User: The target is a DEAD/DEAH box helicase from Bacteroidales, possibly just one domain, and the binder is an antibody Fv. How does the starting design sit on it?

Target: MYKLRDYQQKASDSAVSFFNNKAKKTNAIMVLPTGSGKSLIIADIAARLEGHTLVFQPSKEILEQNFKKLCSYGILDCSIYSASFNSKEISRITFATIGSVKAHPELFTHFKNIIVDECHLVNPKEGMYKDFFDSVKCKVLGLTATPYRLSSSRNFGSMLKFITRTKPNVFSEVIYHVQVSTLLDMGY

Starting design: VH: EVQLVESGGGLVQPGGSLRLSCAASGFTSKFSVMHWVRQAPGKGLEWVASIYVFVDVTSYADSVKGRFTISADTSKNTAYLQMNSLRAEDTAVYYCARTDASRSRLSFAYWGQGTLVTVSS VL: DIQMTQSPSSLSASVGDRVTITCRASQSIRNYLAWYQQKPGKAPKLLIYSASSLESGVPSRFSGSRSGTDFTLTISSLQPEDFATYYCQQYSYSSGGKPTFGQGTKVEIK

Structure prediction before any mutation:
Amino acid sequence: MYKLRDYQQKASDSAVSFFNNKAKKTNAIMVLPTGSGKSLIIADIAARLEGHTLVFQPSKEILEQNFKKLCSYGILDCSIYSASFNSKEISRITFATIGSVKAHPELFTHFKNIIVDECHLVNPKEGMYKDFFDSVKCKVLGLTATPYRLSSSRNFGSMLKFITRTKPNVFSEVIYHVQVSTLLDMGY
Amino acid sequence: EVQLVESGGGLVQPGGSLRLSCAASGFTSKFSVMHWVRQAPGKGLEWVASIYVFVDVTSYADSVKGRFTISADTSKNTAYLQMNSLRAEDTAVYYCARTDASRSRLSFAYWGQGTLVTVSS
Amino acid sequence: DIQMTQSPSSLSASVGDRVTITCRASQSIRNYLAWYQQKPGKAPKLLIYSASSLESGVPSRFSGSRSGTDFTLTISSLQPEDFATYYCQQYSYSSGGKPTFGQGTKVEIK
Repeated sequence: MYKLRDYQQKASDSAVSFFNNKAKKTNAIMVLPTGSGKSLIIADIAARLEGHTLVFQPSKEILEQNFKKLCSYGILDCSIYSASFNSKEISRITFATIGSVKAHPELFTHFKNIIVDECHLVNPKEGMYKDFFDSVKCKVLGLTATPYRLSSSRNFGSMLKFITRTKPNVFSEVIYHVQVSTLLDMGY
Repeated sequence: EVQLVESGGGLVQPGGSLRLSCAASGFTSKFSVMHWVRQAPGKGLEWVASIYVFVDVTSYADSVKGRFTISADTSKNTAYLQMNSLRAEDTAVYYCARTDASRSRLSFAYWGQGTLVTVSS
Repeated sequence: DIQMTQSPSSLSASVGDRVTITCRASQSIRNYLAWYQQKPGKAPKLLIYSASSLESGVPSRFSGSRSGTDFTLTISSLQPEDFATYYCQQYSYSSGGKPTFGQGTKVEIK
């Protein structure tokens, strides 16, 4: 049995409220610094959501860590869709890598929710994530400790932009964040 | 069709050990969870242990924690329950059961027929 | 831990009767509730999953319903083969992966 710290519970509540708001079509992020317990927060959100949920992970190692956390909490209606795991199984909660999912978006048309770990890696202009998001009708929530991307500017060359401010963008709002100072004050 | 067959039950003295096996056939999913459930004579069902083989995640009822170990051998499609320091109250029929993750279900859809463990002097 | 309080512990009924068995969860389990039938000397058999969904091959006289933390199994017209013990079981994530069973309801011939 797991217990969420207060800031983790608030993050999970914000995420579930976001996904359940069917009137709003925008995609959002949560800013959660390193050491905030992102794997536990992802697991709690995925367990609470009613619809089919894709959880994108950037690497095999991170996917396995977060998937193990999910299973350790007794959440068992989950599977992995990833070539790195030699698996193409789909369930209510499906952990995946984008490279594996992009080839067959038709398999995910019944999904309602997408969680993207390390969402600062999503290219808002082009790429595998954008193509997949255009192919399905899901709400997308990104999680990252580093909500910035390098962006080219005619006037300034490459510069960091907040990922909700890029042109174009995938994510248009921040629904929750935790500052590192808050975690240090609590002894984390 | 999915079949689960338990074996390894028998008579054992208090403090003894016993290893149960649950052989599965017809399963194709990597993400199913194997469970052990026991039923003491004339009593109800009690969950004992679970293993999520893919990530090697186990969980145990408080009544058996530290004494029982659940494991699996994927090459044989078999789960095991190693029972140590057995007590009279461990006397029960032991069932194995399985969820079906590919159907987004956590209910115990598949059950074996059980194997009897008797712990007595 | 989530406790499942099942009632009654036993009942007597005649063929054709409507039978109702209830379970109450000690806290919210959403719809993560299953019903099982067990006959003497046999393994349990899944009847209802997700509180109200009928398992494949189970007769339509069986139904399940939910009101908050109260769950009901109904047999609309009891048949001879329905004399058995019935168990509810929660499998909610809020239990930390520790499923719990109700104590059972024995349905006997009157």

Model: The structures and binding effects here are a prediction model's estimates, not measurements. Numbering is sequential along each chain; binder residues are marked heavy or light, and unmarked residues are the target's.

Heavy F31, Y52, F54, V55 and V57 cover a largely hydrophobic patch around F67, C71, I80 and F85, while heavy V33 and L106 meet L76. Heavy S29 and K30 hydrogen-bond to the stretch from F85 to E89. Light R30 forms a salt bridge with E50, and light Y93 lies against A47 and I75, hydrogen-bonding to D77 and R92.

User: What do heavy H35Y and light S95T do?

Model: Predicted binding is about the same, so the starting design remains the parent. Heavy H35 has no steady target contact, and the larger tyrosine only grazes L76. Light position 95, in CDR-L3, brushes M1 with either side chain.

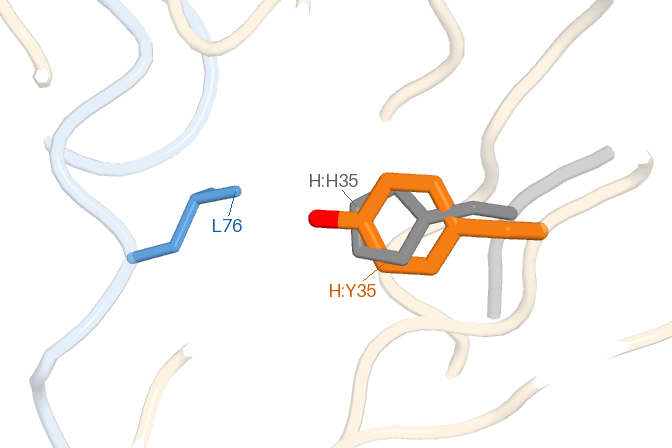
Heavy H35Y beside L76, with the old side chain gray, the new one orange and the target blue. The close-ups each come from a single predicted structure, whose polar contacts are dashed; the description keeps to bonds found in a majority of the models.

User: How about heavy F54D with light Y93N?

Model: This design is predicted to bind far worse. It has no reliable pose, so its new contacts are unknown. Small polar side chains replace the ring against I80 and F85 and the ring against A47, I75 and R92. Lost aromatic packing is a plausible cause, at either site or both.

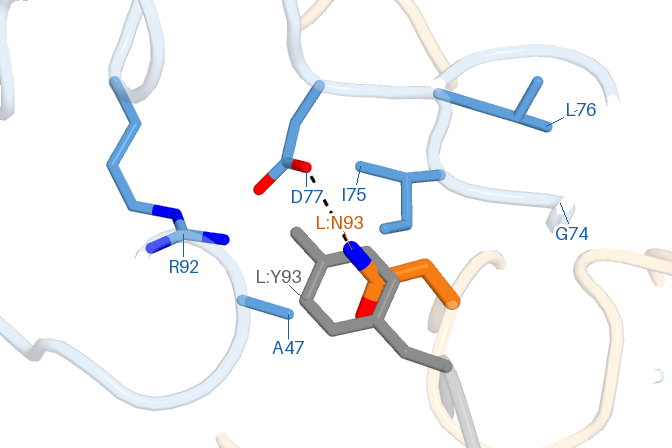
Light Y93N with target A47, I75, D77 and R92.

User: And heavy S102F with light Y93F?

Model: Predicted affinity is lower. Light F93 still rests against A47 and R92 but lacks the hydroxyl that bonded to D77 and R92, although light Y32 picks up bonds to both. Heavy F102, in CDR-H3, skims E89 instead of I90, and heavy K30 loses its bonds to N86 and E89. Either replacement could be responsible.

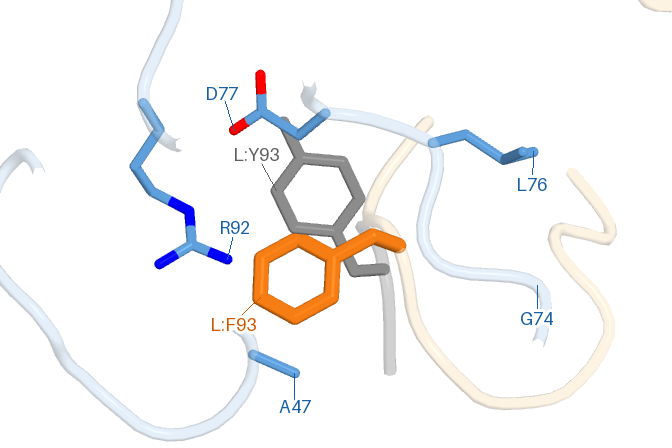
Light Y93F near A47, D77 and R92, with the old binder laid onto the new pose.

User: What happens with heavy S102T and light R30Y?

Model: The pair is predicted to impair binding. Light Y30, in CDR-L1, hydrogen-bonds to E50 but gives up arginine's salt bridge and its bonds to the A47 and R48 backbone. Heavy T102 gains contact with E89, while heavy Y52 and V57 lose some packing. A positive charge may suit this acidic spot better, though that change is not isolated.

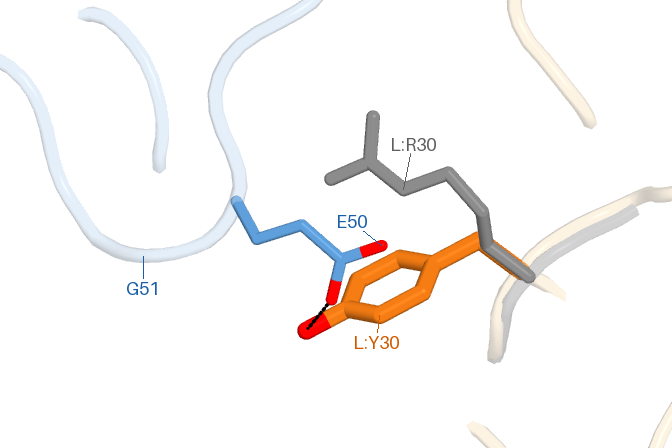
Light R30Y near E50 and G51, with the old binder laid onto the new pose.

User: What about light S94Y and light S95N?

Model: Predicted binding is stronger, and this design becomes the parent. Both CDR-L3 positions only brush M1, before and after, so the contacts do not explain the gain or say which replacement matters.

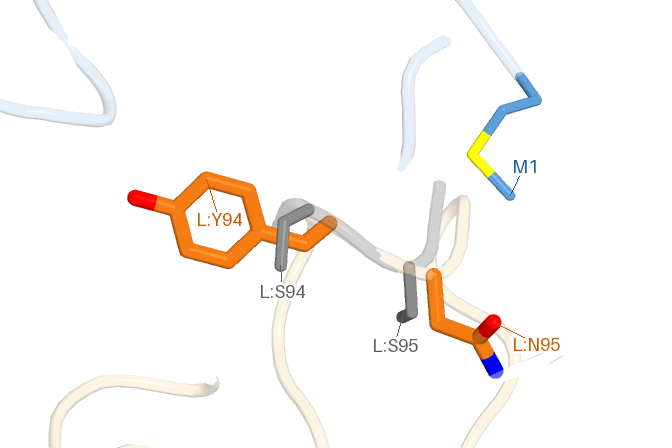
Light S94Y and S95N beside target M1.

User: How do heavy S102G and light Y94F fare?

Model: Predicted affinity is much lower than the parent's. Heavy position 102 loses its faint contact with E89 and I90, and light position 94 no longer reaches M1. Such small losses hardly explain the drop. Glycine may loosen CDR-H3, or the tyrosine hydroxyl may matter indirectly.

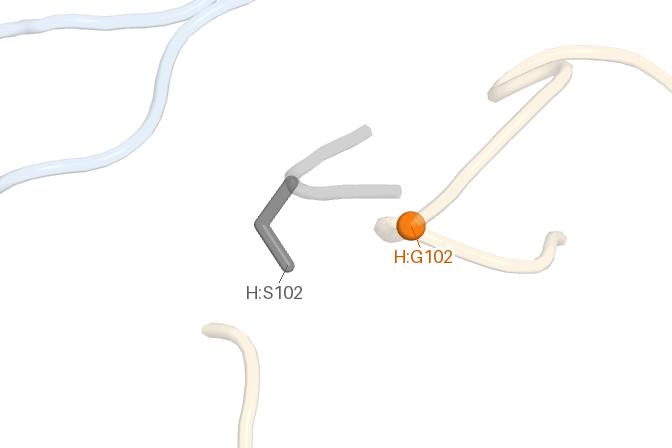
Heavy S102G, with the old binder laid onto the new pose and no target residue close enough to draw.

User: What comes of heavy F31D with light R30E?

Model: They are predicted to diminish binding sharply, and the design cannot be placed with confidence. In the parent, heavy F31 of CDR-H1 nestles among F67, S79, I80, S87 and E89, and light R30 pairs with E50. The replacements remove a ring and a salt bridge, and would put negative charges near E89 and E50, which probably repel them.

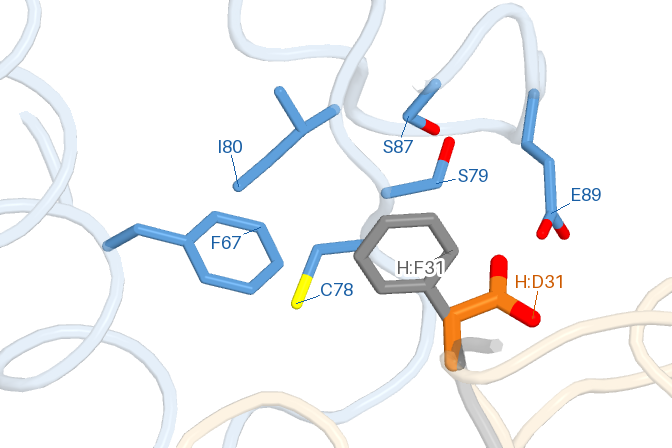
Heavy F31D laid onto the parent's pose, near F67, I80, S87 and E89.

User: And heavy Y52T with heavy F54Y?

Model: Predicted binding is weaker. In CDR-H2, heavy Y52 lies against F67, C71, L76 and C78 and bonds to the C78 backbone, whereas threonine scarcely reaches C71 and L76. Heavy Y54 keeps F85 but loses I80. Threonine is probably too short to fill the space the ring leaves.

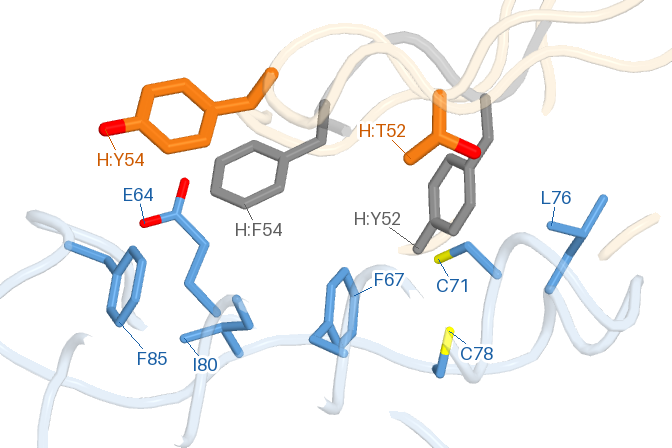
Heavy Y52T and F54Y with F67, C71, L76, C78, I80 and F85.

User: What do heavy A101L and heavy S104G change?

Model: Predicted affinity is essentially unchanged, and the parent stays. Leucine, like alanine, only skims L76, D77, C78 and S91. Glycine trades serine's glancing contacts with H52, S91 and R92 for one with D77. These loosely engaged CDR-H3 positions seem to tolerate the pair, even though heavy K30 and light R30 lose bonds to the F85 and R48 backbone, respectively.

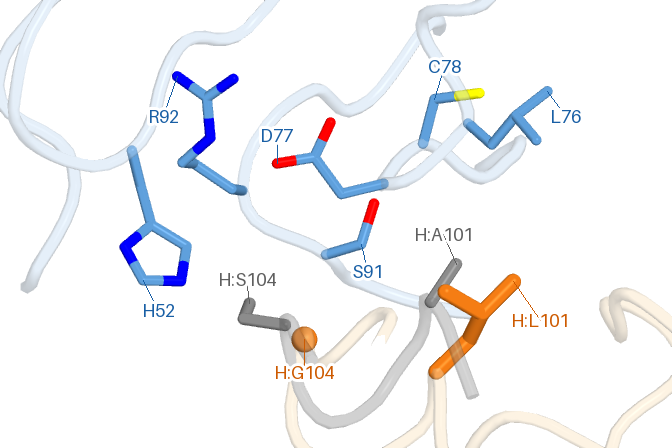
Heavy A101L and S104G near target H52, L76, D77, S91 and R92.

User: How about heavy K30T and heavy V57Q?

Model: The design is predicted to bind much worse, with no dependable pose. In the parent, heavy K30 bonds to the backbone of F85 and N86, and heavy V57 sits against the helix at K68, C71 and S72. Threonine may lack lysine's reach, and the longer, polar glutamine may fit that helix poorly.

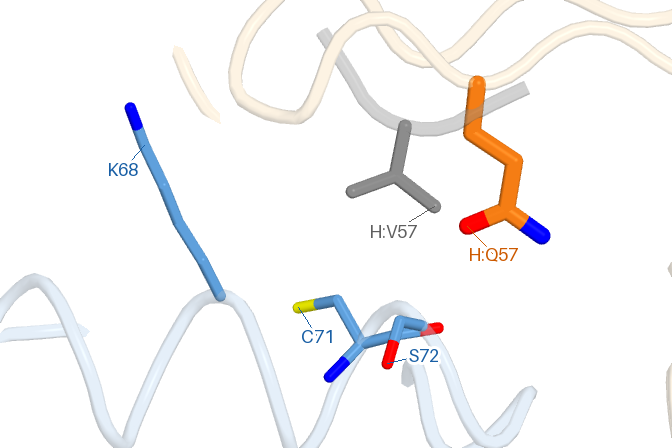
Heavy V57Q beside K68, C71 and S72.

User: What about heavy Y52W with light Y32W?

Model: Predicted binding is far weaker. Heavy W52 keeps only L76 of tyrosine's partners and loses the C78 backbone bond, while heavy V57 comes away from K68 and S72. Light position 32 grazes A47 and R92 either way. This suggests that the bulkier ring fits poorly in CDR-H2, though the light replacement may contribute.

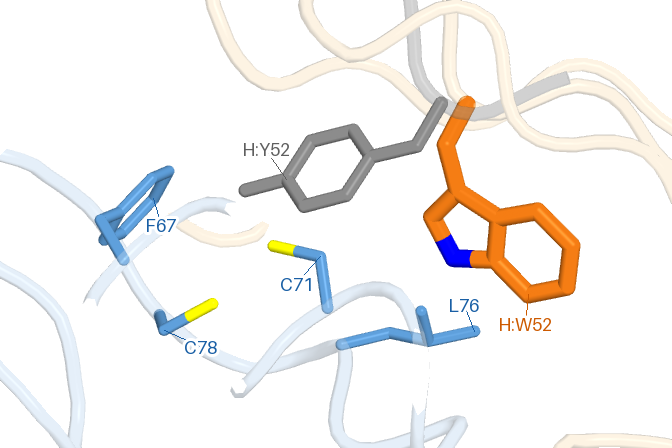
Heavy Y52W with F67, C71, L76 and C78.

User: And heavy F31Y with light Y93W?

Model: Together they are predicted to impair binding severely, and the pose shifts. Heavy Y31 bonds to S87 but leaves F67, S79 and I80. Light W93 keeps I75 but loses Y2 and A47. Light R30 and Y32 gain hydrogen bonds, while heavy K30 loses those to N86 and E89. One or both sites may lack room for a larger side chain.

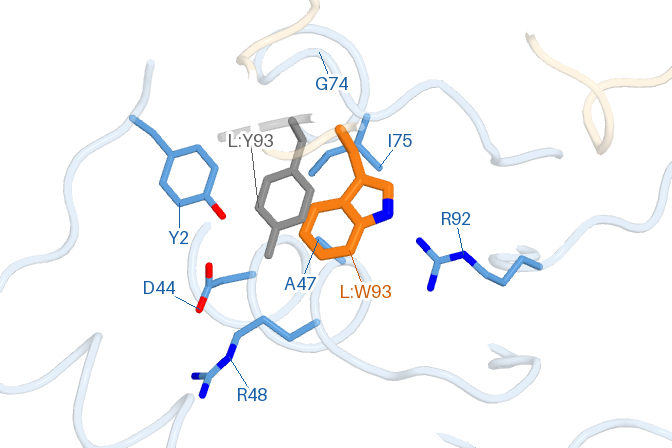
Light Y93W among target Y2, A47, I75 and R92.

User: What happens with heavy F54Y and heavy L106I?

Model: This pair is predicted to improve binding, and the design becomes the parent. Heavy Y54 keeps I80 but loses its packing with F85, heavy I106 meets L76 and D77 as leucine does, and light Y32 gains a bond to the A47 backbone. The two conservative replacements may subtly adjust the fit, but neither can take the credit alone. The result does suggest that heavy Y52T is the costly half of the earlier design containing heavy F54Y.

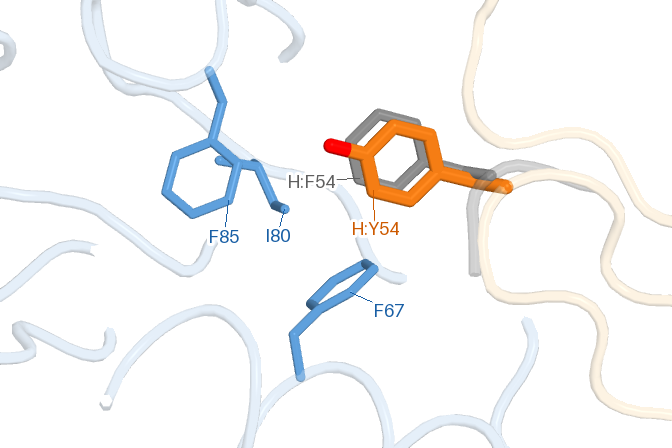
Heavy F54Y near F67, I80 and F85.

User: How do heavy A101S and heavy S107T fare?

Model: Predicted affinity is far lower, so neither is kept. Heavy S101 retains alanine's contact with D77 and adds a bond to the C78 backbone, heavy Y54 gains F67, and heavy position 107 has no steady target contact either way. The contacts do not explain the loss; the cost of burying a hydroxyl or reshaping CDR-H3 might.

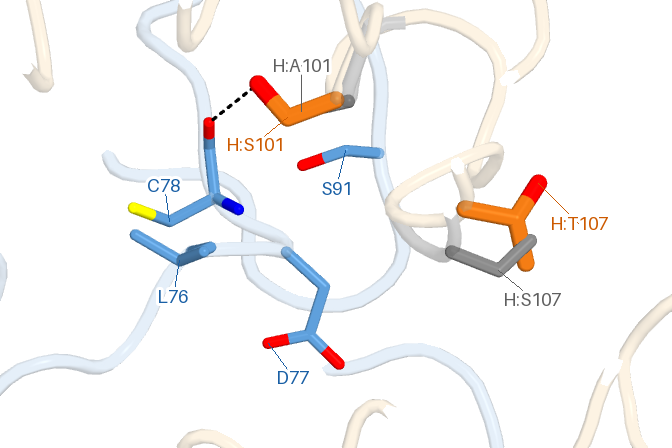
Heavy A101S and S107T with L76, D77, C78 and S91.

User: Which design is best overall, and what does this target want from a binder?

Model: The best carries light S94Y and S95N plus heavy F54Y and L106I. It has a confidently modelled interface and is predicted to bind far better than the start.

Final design: VH: EVQLVESGGGLVQPGGSLRLSCAASGFTSKFSVMHWVRQAPGKGLEWVASIYVYVDVTSYADSVKGRFTISADTSKNTAYLQMNSLRAEDTAVYYCARTDASRSRISFAYWGQGTLVTVSS VL: DIQMTQSPSSLSASVGDRVTITCRASQSIRNYLAWYQQKPGKAPKLLIYSASSLESGVPSRFSGSRSGTDFTLTISSLQPEDFATYYCQQYSYYNGGKPTFGQGTKVEIK

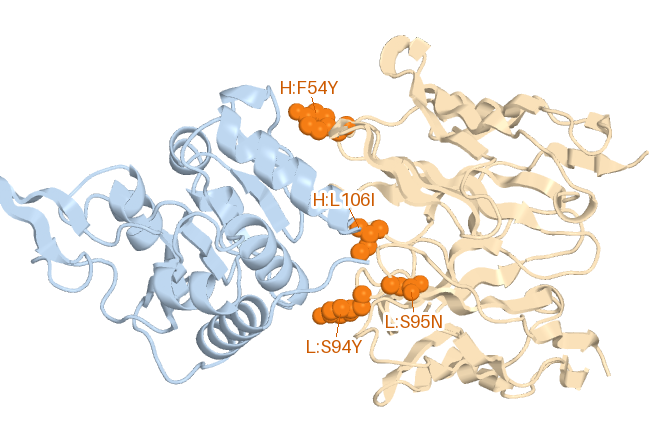
The final complex, with the target pale blue, the binder pale orange and side chains that differ from the start as orange spheres.

The predictions favor closely fitted rings over the patch around F67, C71 and I80: phenylalanine at heavy 31, tyrosine at heavy 52, and tyrosine or phenylalanine at heavy 54. Around them belong aliphatic side chains, with valines at heavy 33, 55 and 57 and isoleucine or leucine at heavy 106. At the edges, they favor long, positive heavy K30 and light R30 reaching the target backbone, and light Y93 against A47 and I75. Light Y94 and N95 are favored as a pair despite scant contact.

Because every replacement comes paired, the cautions are inferences. The predictions argue against acidic residues at heavy 31, heavy 54 or light 30, against shrinking heavy Y52 or light Y93 or enlarging them to tryptophan, and against assuming that an extra hydrogen bond means a better design.